Biochemist: The target is a bacterial polymerase nucleotidyl transferase domain-containing protein: MSVEEIKQSIAPILERNDVSFAGVFGSSARGENQPDSDLDLLVRFDTPKGLFALAGLQRELAERLRRDVDLVTEGALHPLMKPKVMRDLKVIYGE

The starting design is an antibody Fv: VH: EVQLVESGGGLVKPGGSLKLSCAASGFTKYWFYMSWVRQTPEKRLEWVAMITSSGGNIYYPDSVKGRFTISRDNAKNTLYLQMSSLRSEDTAMYYCARFDGYSIRVYWGQGTLVTVSS VL: DIQMTQSPASQSASLGESVTITCLASQTIYKDLAWYQQKPGKSPQLLIYAASKLADGVPSRFSGSGSGTKFSFKISSLQAEDFVSYYCQQTLFLPFTFGGGTKLEIK

This is the structural model for those sequences.
Amino acid sequence: MSVEEIKQSIAPILERNDVSFAGVFGSSARGENQPDSDLDLLVRFDTPKGLFALAGLQRELAERLRRDVDLVTEGALHPLMKPKVMRDLKVIYGE
Amino acid sequence: EVQLVESGGGLVKPGGSLKLSCAASGFTKYWFYMSWVRQTPEKRLEWVAMITSSGGNIYYPDSVKGRFTISRDNAKNTLYLQMSSLRSEDTAMYYCARFDGYSIRVYWGQGTLVTVSS
Amino acid sequence: DIQMTQSPASQSASLGESVTITCLASQTIYKDLAWYQQKPGKSPQLLIYAASKLADGVPSRFSGSGSGTKFSFKISSLQAEDFVSYYCQQTLFLPFTFGGGTKLEIK
């Protein structure tokens, strides 16, 4: 599944879950993913979301895409990895 | 059902190292986080490491940062905690935990005891 | 880190009574608070999430309330098996910090 296909498939889910921004990173962003590999997805919300809200969104995305989704917020990124993640990021929702 | 079994605890001197394992069995369709939580002799609970399913996102509180490393082996369905530069305040029962966002459940192992003493 | 102040540290009560345990967060955590029960020699078990929602299989005599910085956990009509320890945990921001715990003892 291409990045554009992912974008089209999950945009409604992101919208109803108050996601203001989403981008793909890691192997999927570089076109190196395998059929069963996890999708690394960086998200930002309009308001803070706790553990249970994040878990619900991750489950819904994984069910829609039929693959594991590794959902991450910007604050959860390791500081040394942030520049690389942001450089490789392919934006699929918001700005 | 989901079962988590910790191992690798024991007695170690200050400055020493120890590697904990958590073998997971049973099935969860989608899981969100795996973590290590410790309980001190004073019965305080502390979250000491967390890792996402892909292994790409890892967190440590300042109390263990630089000394502990969490990792996963997906093929063996096993979570690890490598501990180094151990101190007496690291003495605790170490629990492996899995948060399952699908079922809204937290699964825990029975714990493995780490004692850091001279 | 968000500090969780849990009170009381210990409480004595009789069978059939009700007790209330309080947790205070050092900043707003909205409703992102969980309550756990821990029996001696066992790992913690989730009782309540999102401040007030009962986990599956938890008896209705357990309840939670609150939002923002102040949260309450109540056990109505205490049973013998309820005289164990209880912990709150904020689940909004990493690290997901715990309260200091409350040991409930039979009078």

How does it sit, numbering each chain sequentially?

Structural biologist: Heavy-chain F32, Y33 and F99 and light-chain Y49, T91 and F96 gather around a hydrophobic helical patch at target L51 and F52. Heavy-chain CDR-H2 meets acidic target D38 and D70, while light-chain Y30, L92 and F93 cover target loop residue P48. These structures are computed, and every outcome compares modelled interfaces rather than measurements.

Biochemist: With that as the baseline, what does heavy-chain S54T do?

Structural biologist: The prediction is essentially unchanged. The CDR-H2 serine hydrogen-bonds to target D38 and D70, whereas threonine holds no lasting contact. A new hydrogen bond from light-chain D32 to the target G50 backbone may compensate. Serine stays.

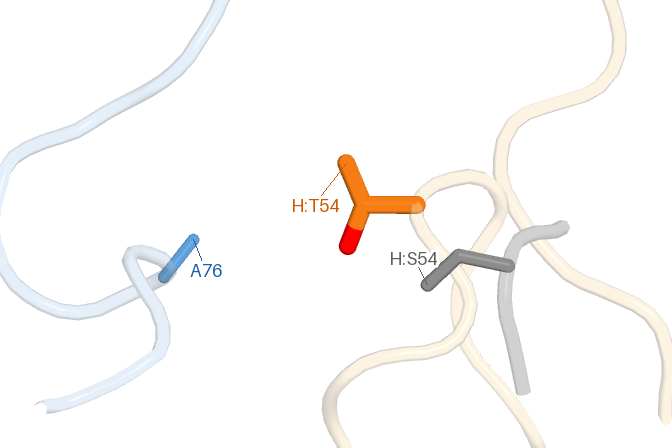
Heavy-chain S54T near target A76, with the old side chain gray, the new one orange and the target blue. Dashes in these pictures mark polar contacts in a single prediction; some don't hold up in repeat predictions, and the text doesn't count them.

Biochemist: How about heavy-chain S54Y + light-chain T91Y + F93M?

Structural biologist: That candidate is a predicted loss. In the baseline, light-chain T91 in CDR-L3 lies against target L51 and F52, its backbone bonded to that of L51. Tyrosine might crowd that spot, but the candidate cannot be placed reliably and no change is isolated.

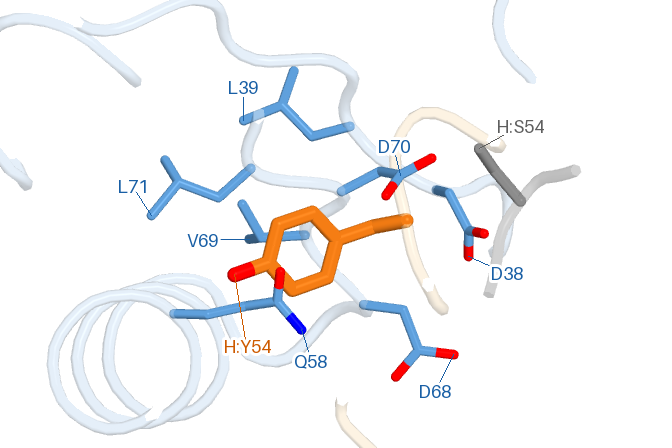
Heavy-chain S54Y, laid onto the earlier pose, near target D38, D68 and D70.

Biochemist: And heavy-chain F32I + Y102W + light-chain F96L?

Structural biologist: A predicted tie, so the baseline stands. In CDR-H1, phenylalanine spans target L51, L54, A55 and Q58, while isoleucine reaches only L51. Tryptophan merely grazes target R59, and the light-chain leucine lets go of target L51. The pose shifts, and new contacts, including heavy-chain V106 against target F52, may offset these.

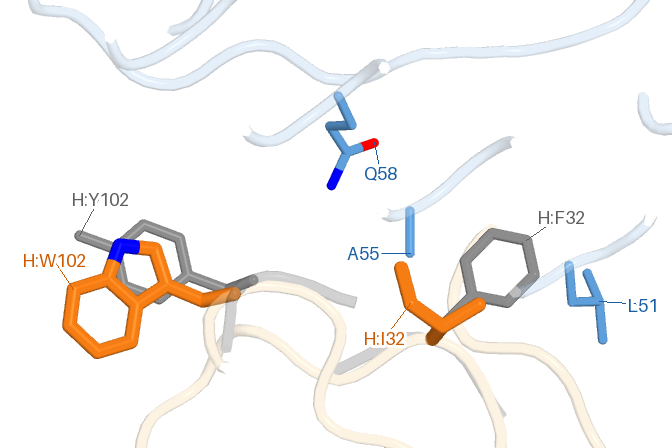
Heavy-chain F32I + Y102W with target L51, A55 and Q58.

Biochemist: What comes of heavy-chain F99N + light-chain T91I?

Structural biologist: A loss is predicted. Heavy-chain F99 in CDR-H3 ordinarily covers target L51, F52 and A55, a greasy surface that probably suits asparagine poorly. The isoleucine could also contribute, and there is no dependable pose to inspect.

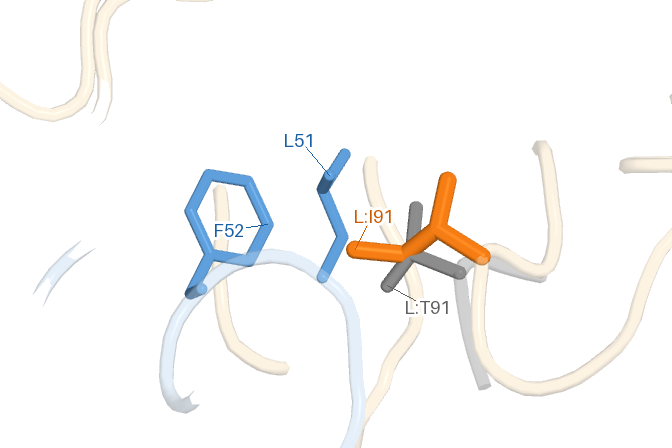
Light-chain T91I, laid onto the earlier pose, beside target L51 and F52.

Biochemist: Heavy-chain S54H + light-chain D32M?

Structural biologist: This pair gives a predicted loss. Histidine replaces the serine bonded to target D38 and D70, and methionine replaces a CDR-L1 aspartate that skims target G50 and L51. Their placement is uncertain, leaving the cause open.

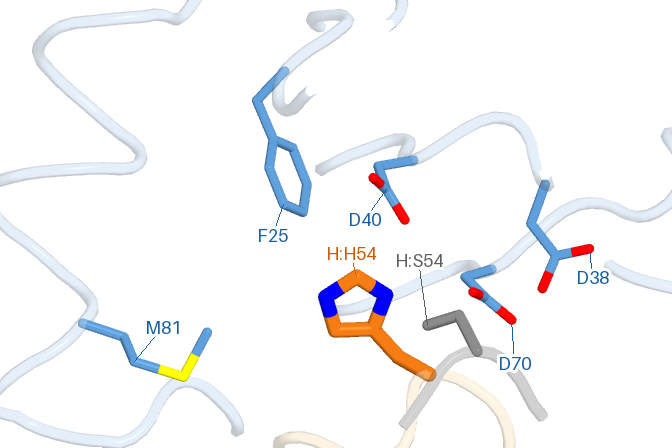
Heavy-chain S54H among target D38, D40 and D70.

Biochemist: What does heavy-chain F32H do alone?

Structural biologist: It comes out level in the prediction and is not kept. Histidine gives up phenylalanine's packing along the target helix, but heavy-chain W31 settles against target A55 and Q58. A neighbouring aromatic seems able to fill in.

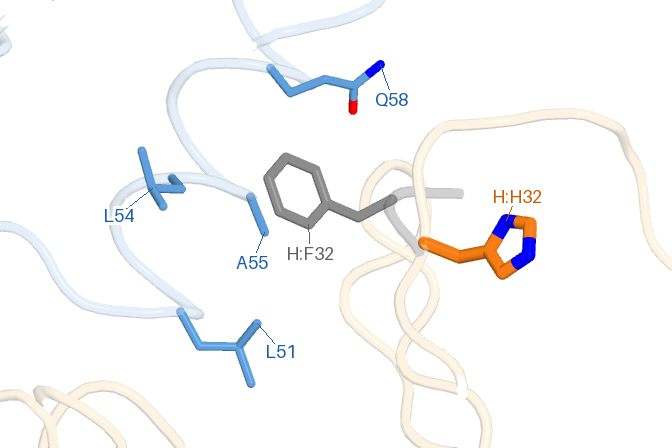
Heavy-chain F32H facing target L51, L54, A55 and Q58.

Biochemist: And heavy-chain T52G?

Structural biologist: That brings a predicted gain and becomes the baseline. Threonine hydrogen-bonds to target D70, which glycine hardly reaches, but heavy-chain N57 now bonds to the target L71 backbone. Removing the side chain may let CDR-H2 settle better along that strand.

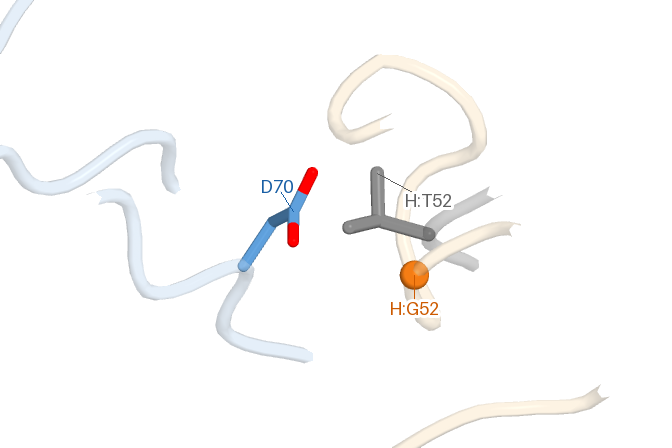
Heavy-chain T52G beside target D70.

Biochemist: How does heavy-chain F99V + light-chain F96M fare?

Structural biologist: It shows a predicted loss. Both replacements still touch target L51, but valine falls short of target A55, and light-chain F93 leaves target P48. The aromatic rings probably fill this region better, though their contributions cannot be separated.

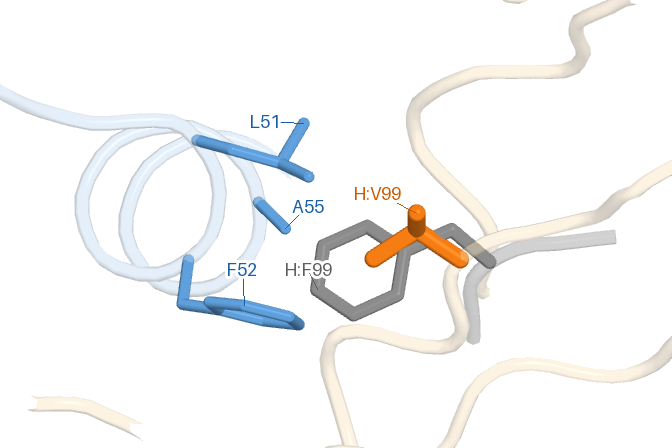
Heavy-chain F99V with target L51, F52 and A55.

Biochemist: What about heavy-chain G56R + Y102F?

Structural biologist: Neither gain nor loss is predicted, so neither change stays. Where glycine only brushes target D70, arginine forms salt bridges with target D40 and D70 and touches M81. Phenylalanine keeps the CDR-H3 contact with target R59. The cost of stripping water from the charges may cancel their attraction.

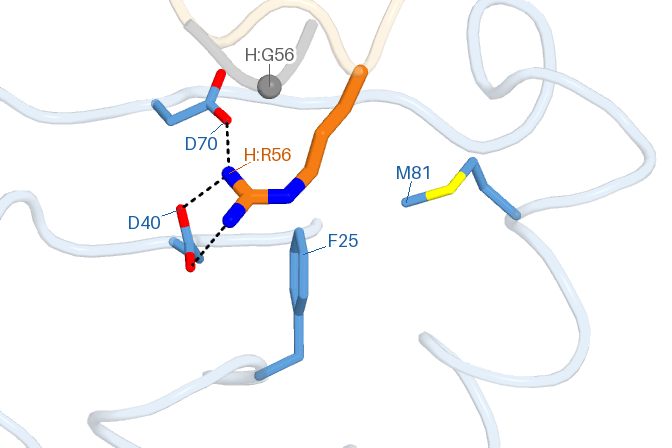
Heavy-chain G56R among target F25, D40, D70 and M81.

Biochemist: Light-chain L92F?

Structural biologist: The result is a predicted loss. This CDR-L3 leucine rests on target P48, and a larger, rigid ring may not fit against that loop. Without a trustworthy pose, that remains a guess.

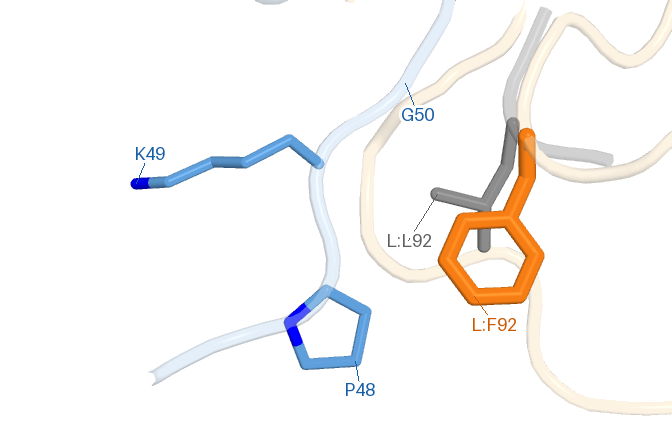
Light-chain L92F near target P48, K49 and G50.

Biochemist: What happens with heavy-chain G55D?

Structural biologist: It leads to a predicted loss. Neither residue keeps contact with the target, yet the bond from heavy-chain N57 to target L71 disappears. Glycine may permit a CDR-H2 shape that aspartate disfavors.

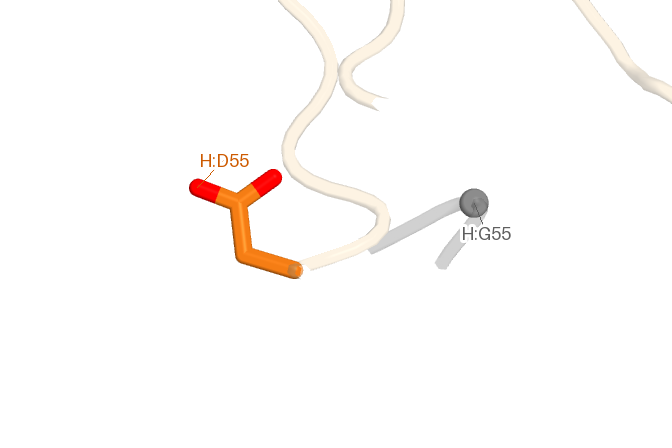
Heavy-chain G55D, with no target residue close enough to draw.

Biochemist: And heavy-chain S54N + G101V?

Structural biologist: Here the prediction is a loss. The baseline serine bonds to target D38, D40 and D70, while the CDR-H3 glycine lies at the edge of target A55. Disturbed hydrogen bonds or crowding could be responsible, but the pose is too uncertain to tell.

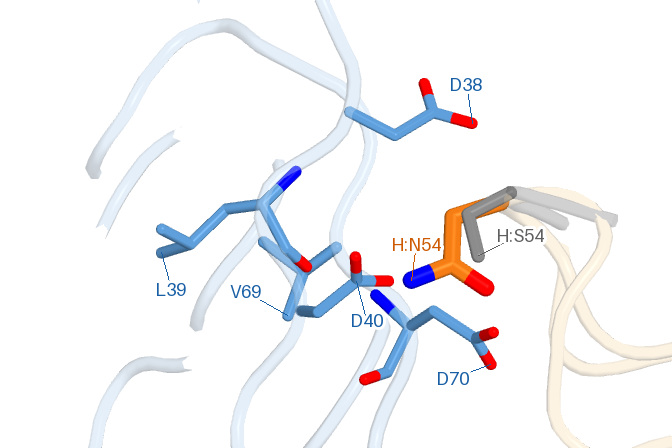
Heavy-chain S54N, laid onto the earlier pose, near target D38, D40 and D70.

Biochemist: How about light-chain F96Y?

Structural biologist: A predicted gain, and it is carried forward. Either ring at this CDR-L3 position sits against target L51, so the contacts do not explain what the hydroxyl adds.

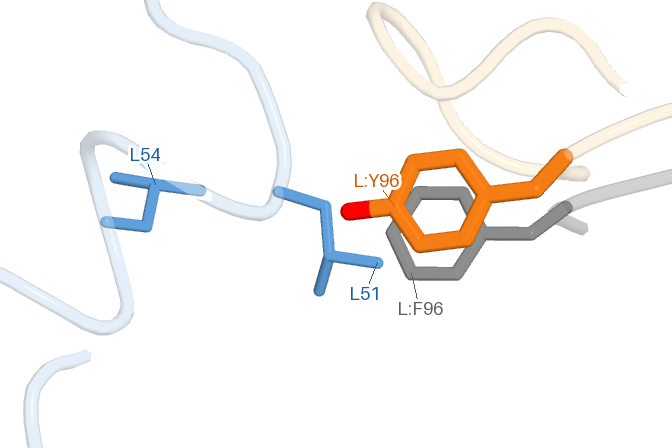
Light-chain F96Y beside target L51 and L54.

Biochemist: Heavy-chain Y102F + light-chain Y96H?

Structural biologist: Together they produce a predicted loss. Their respective contacts with target R59 and L51 persist. Since heavy-chain Y102F also appears in a neutral candidate, I suspect the smaller, more polar histidine against leucine, though this pair cannot prove it.

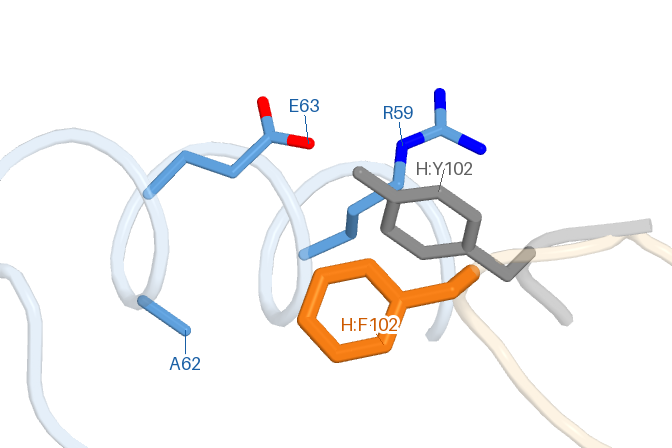
Heavy-chain Y102F with target R59, A62 and E63.

Biochemist: What does heavy-chain G56F + N57Q do?

Structural biologist: It yields a predicted gain, and both changes join the baseline. Glycine's backbone bond to target D70 gives way to one with target H78, and the new ring lies against target F25, D40, M81 and V85. Glutamine keeps asparagine's contacts with target L71 and V72 and adds A76. Covering more hydrophobic surface plausibly helps, but the credit belongs to the pair.

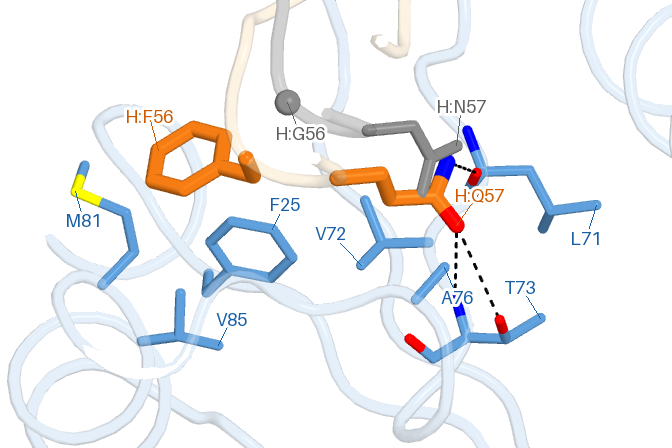
Heavy-chain G56F + N57Q among target F25, L71, V72, A76, M81 and V85.

Biochemist: And heavy-chain Y33I + S54R + G101S?

Structural biologist: A gain is predicted, so all three are kept. Isoleucine preserves the CDR-H1 contact with target L51. Arginine trades serine's hydrogen bonds to target D70 for salt bridges with target D38 and D40. Heavy-chain S101 hydrogen-bonds to target Q58, replacing glycine's backbone bond to target R59. Some contacts go, including the bond from heavy-chain S53 to target D70. Positive charge should suit this acidic patch, although no change is tested alone.

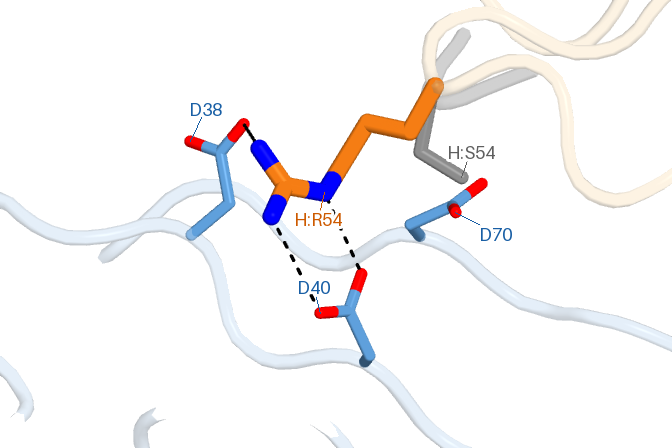
Heavy-chain S54R with target D38, D40 and D70.

Biochemist: What about heavy-chain S53P + light-chain T91D?

Structural biologist: That candidate suffers a large predicted loss. Proline gives up only a faint contact with target D70, and aspartate keeps threonine's contacts while adding hydrogen bonds to the target L51 and F52 backbone. However, heavy-chain F32 comes away from target L51, L54 and A55. Burying a charge in the hydrophobic patch may be costly, or proline may distort CDR-H2.

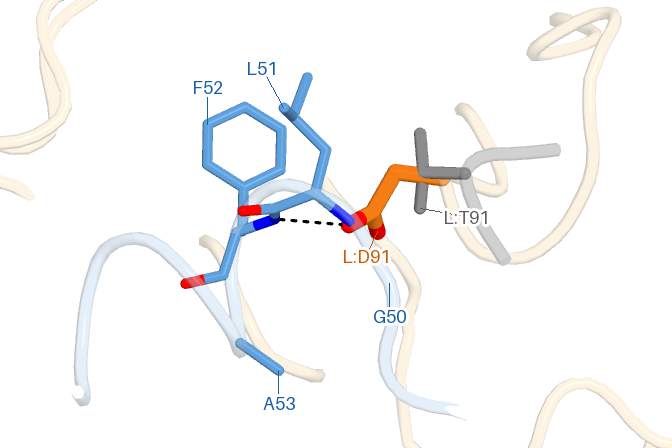
Light-chain T91D beside target G50, L51, F52 and A53.

Biochemist: Which design comes out best overall?

Structural biologist: The one carrying heavy-chain Y33I + T52G + S54R + G56F + N57Q + G101S and light-chain F96Y. It is a large predicted gain over the start, with moderate confidence in its modelled interface: VH: EVQLVESGGGLVKPGGSLKLSCAASGFTKYWFIMSWVRQTPEKRLEWVAMIGSRGFQIYYPDSVKGRFTISRDNAKNTLYLQMSSLRSEDTAMYYCARFDSYSIRVYWGQGTLVTVSS VL: DIQMTQSPASQSASLGESVTITCLASQTIYKDLAWYQQKPGKSPQLLIYAASKLADGVPSRFSGSGSGTKFSFKISSLQAEDFVSYYCQQTLFLPYTFGGGTKLEIK

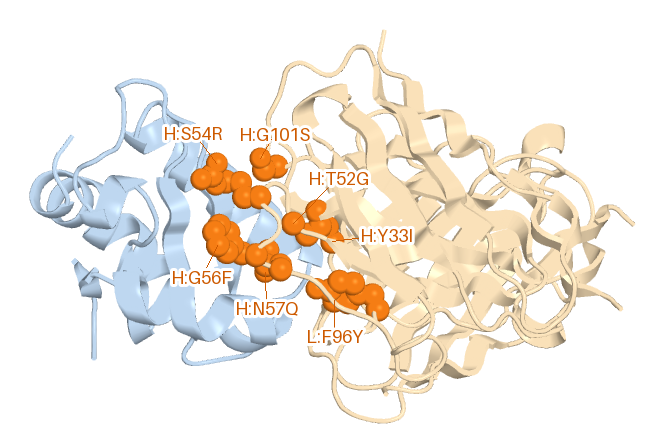
The whole final complex, with the target pale blue, the binder pale orange and side chains that differ from the start as orange spheres.

Biochemist: So what does this target want from a binder?

Structural biologist: The predictions favor hydrophobic cover for target L51 and F52, supplied by heavy-chain F32, I33 and F99 and light-chain Y49 and Y96. Tyrosine is preferred at light-chain 96, while heavy-chain 32 tolerates substitution. Small, neutral light-chain T91 supplies a backbone bond there, and light-chain L92 rests on target P48.

In CDR-H2, they favor glycine at heavy-chain 52 and 55. As parts of combined changes, they also favor a positive heavy-chain R54 facing target D38 and D40, an aromatic heavy-chain F56 over target F25, M81 and V85, and polar heavy-chain Q57 and S101 bonding to the target strand and helix, respectively.

They argue against heavy-chain G55D and light-chain L92F. Shrinking heavy-chain F99, putting proline at heavy-chain 53, or placing bulk or charge at light-chain 91 also looks unfavorable, though that evidence comes only from combinations. Extra hydrogen bonds or salt bridges alone do not ensure a predicted gain.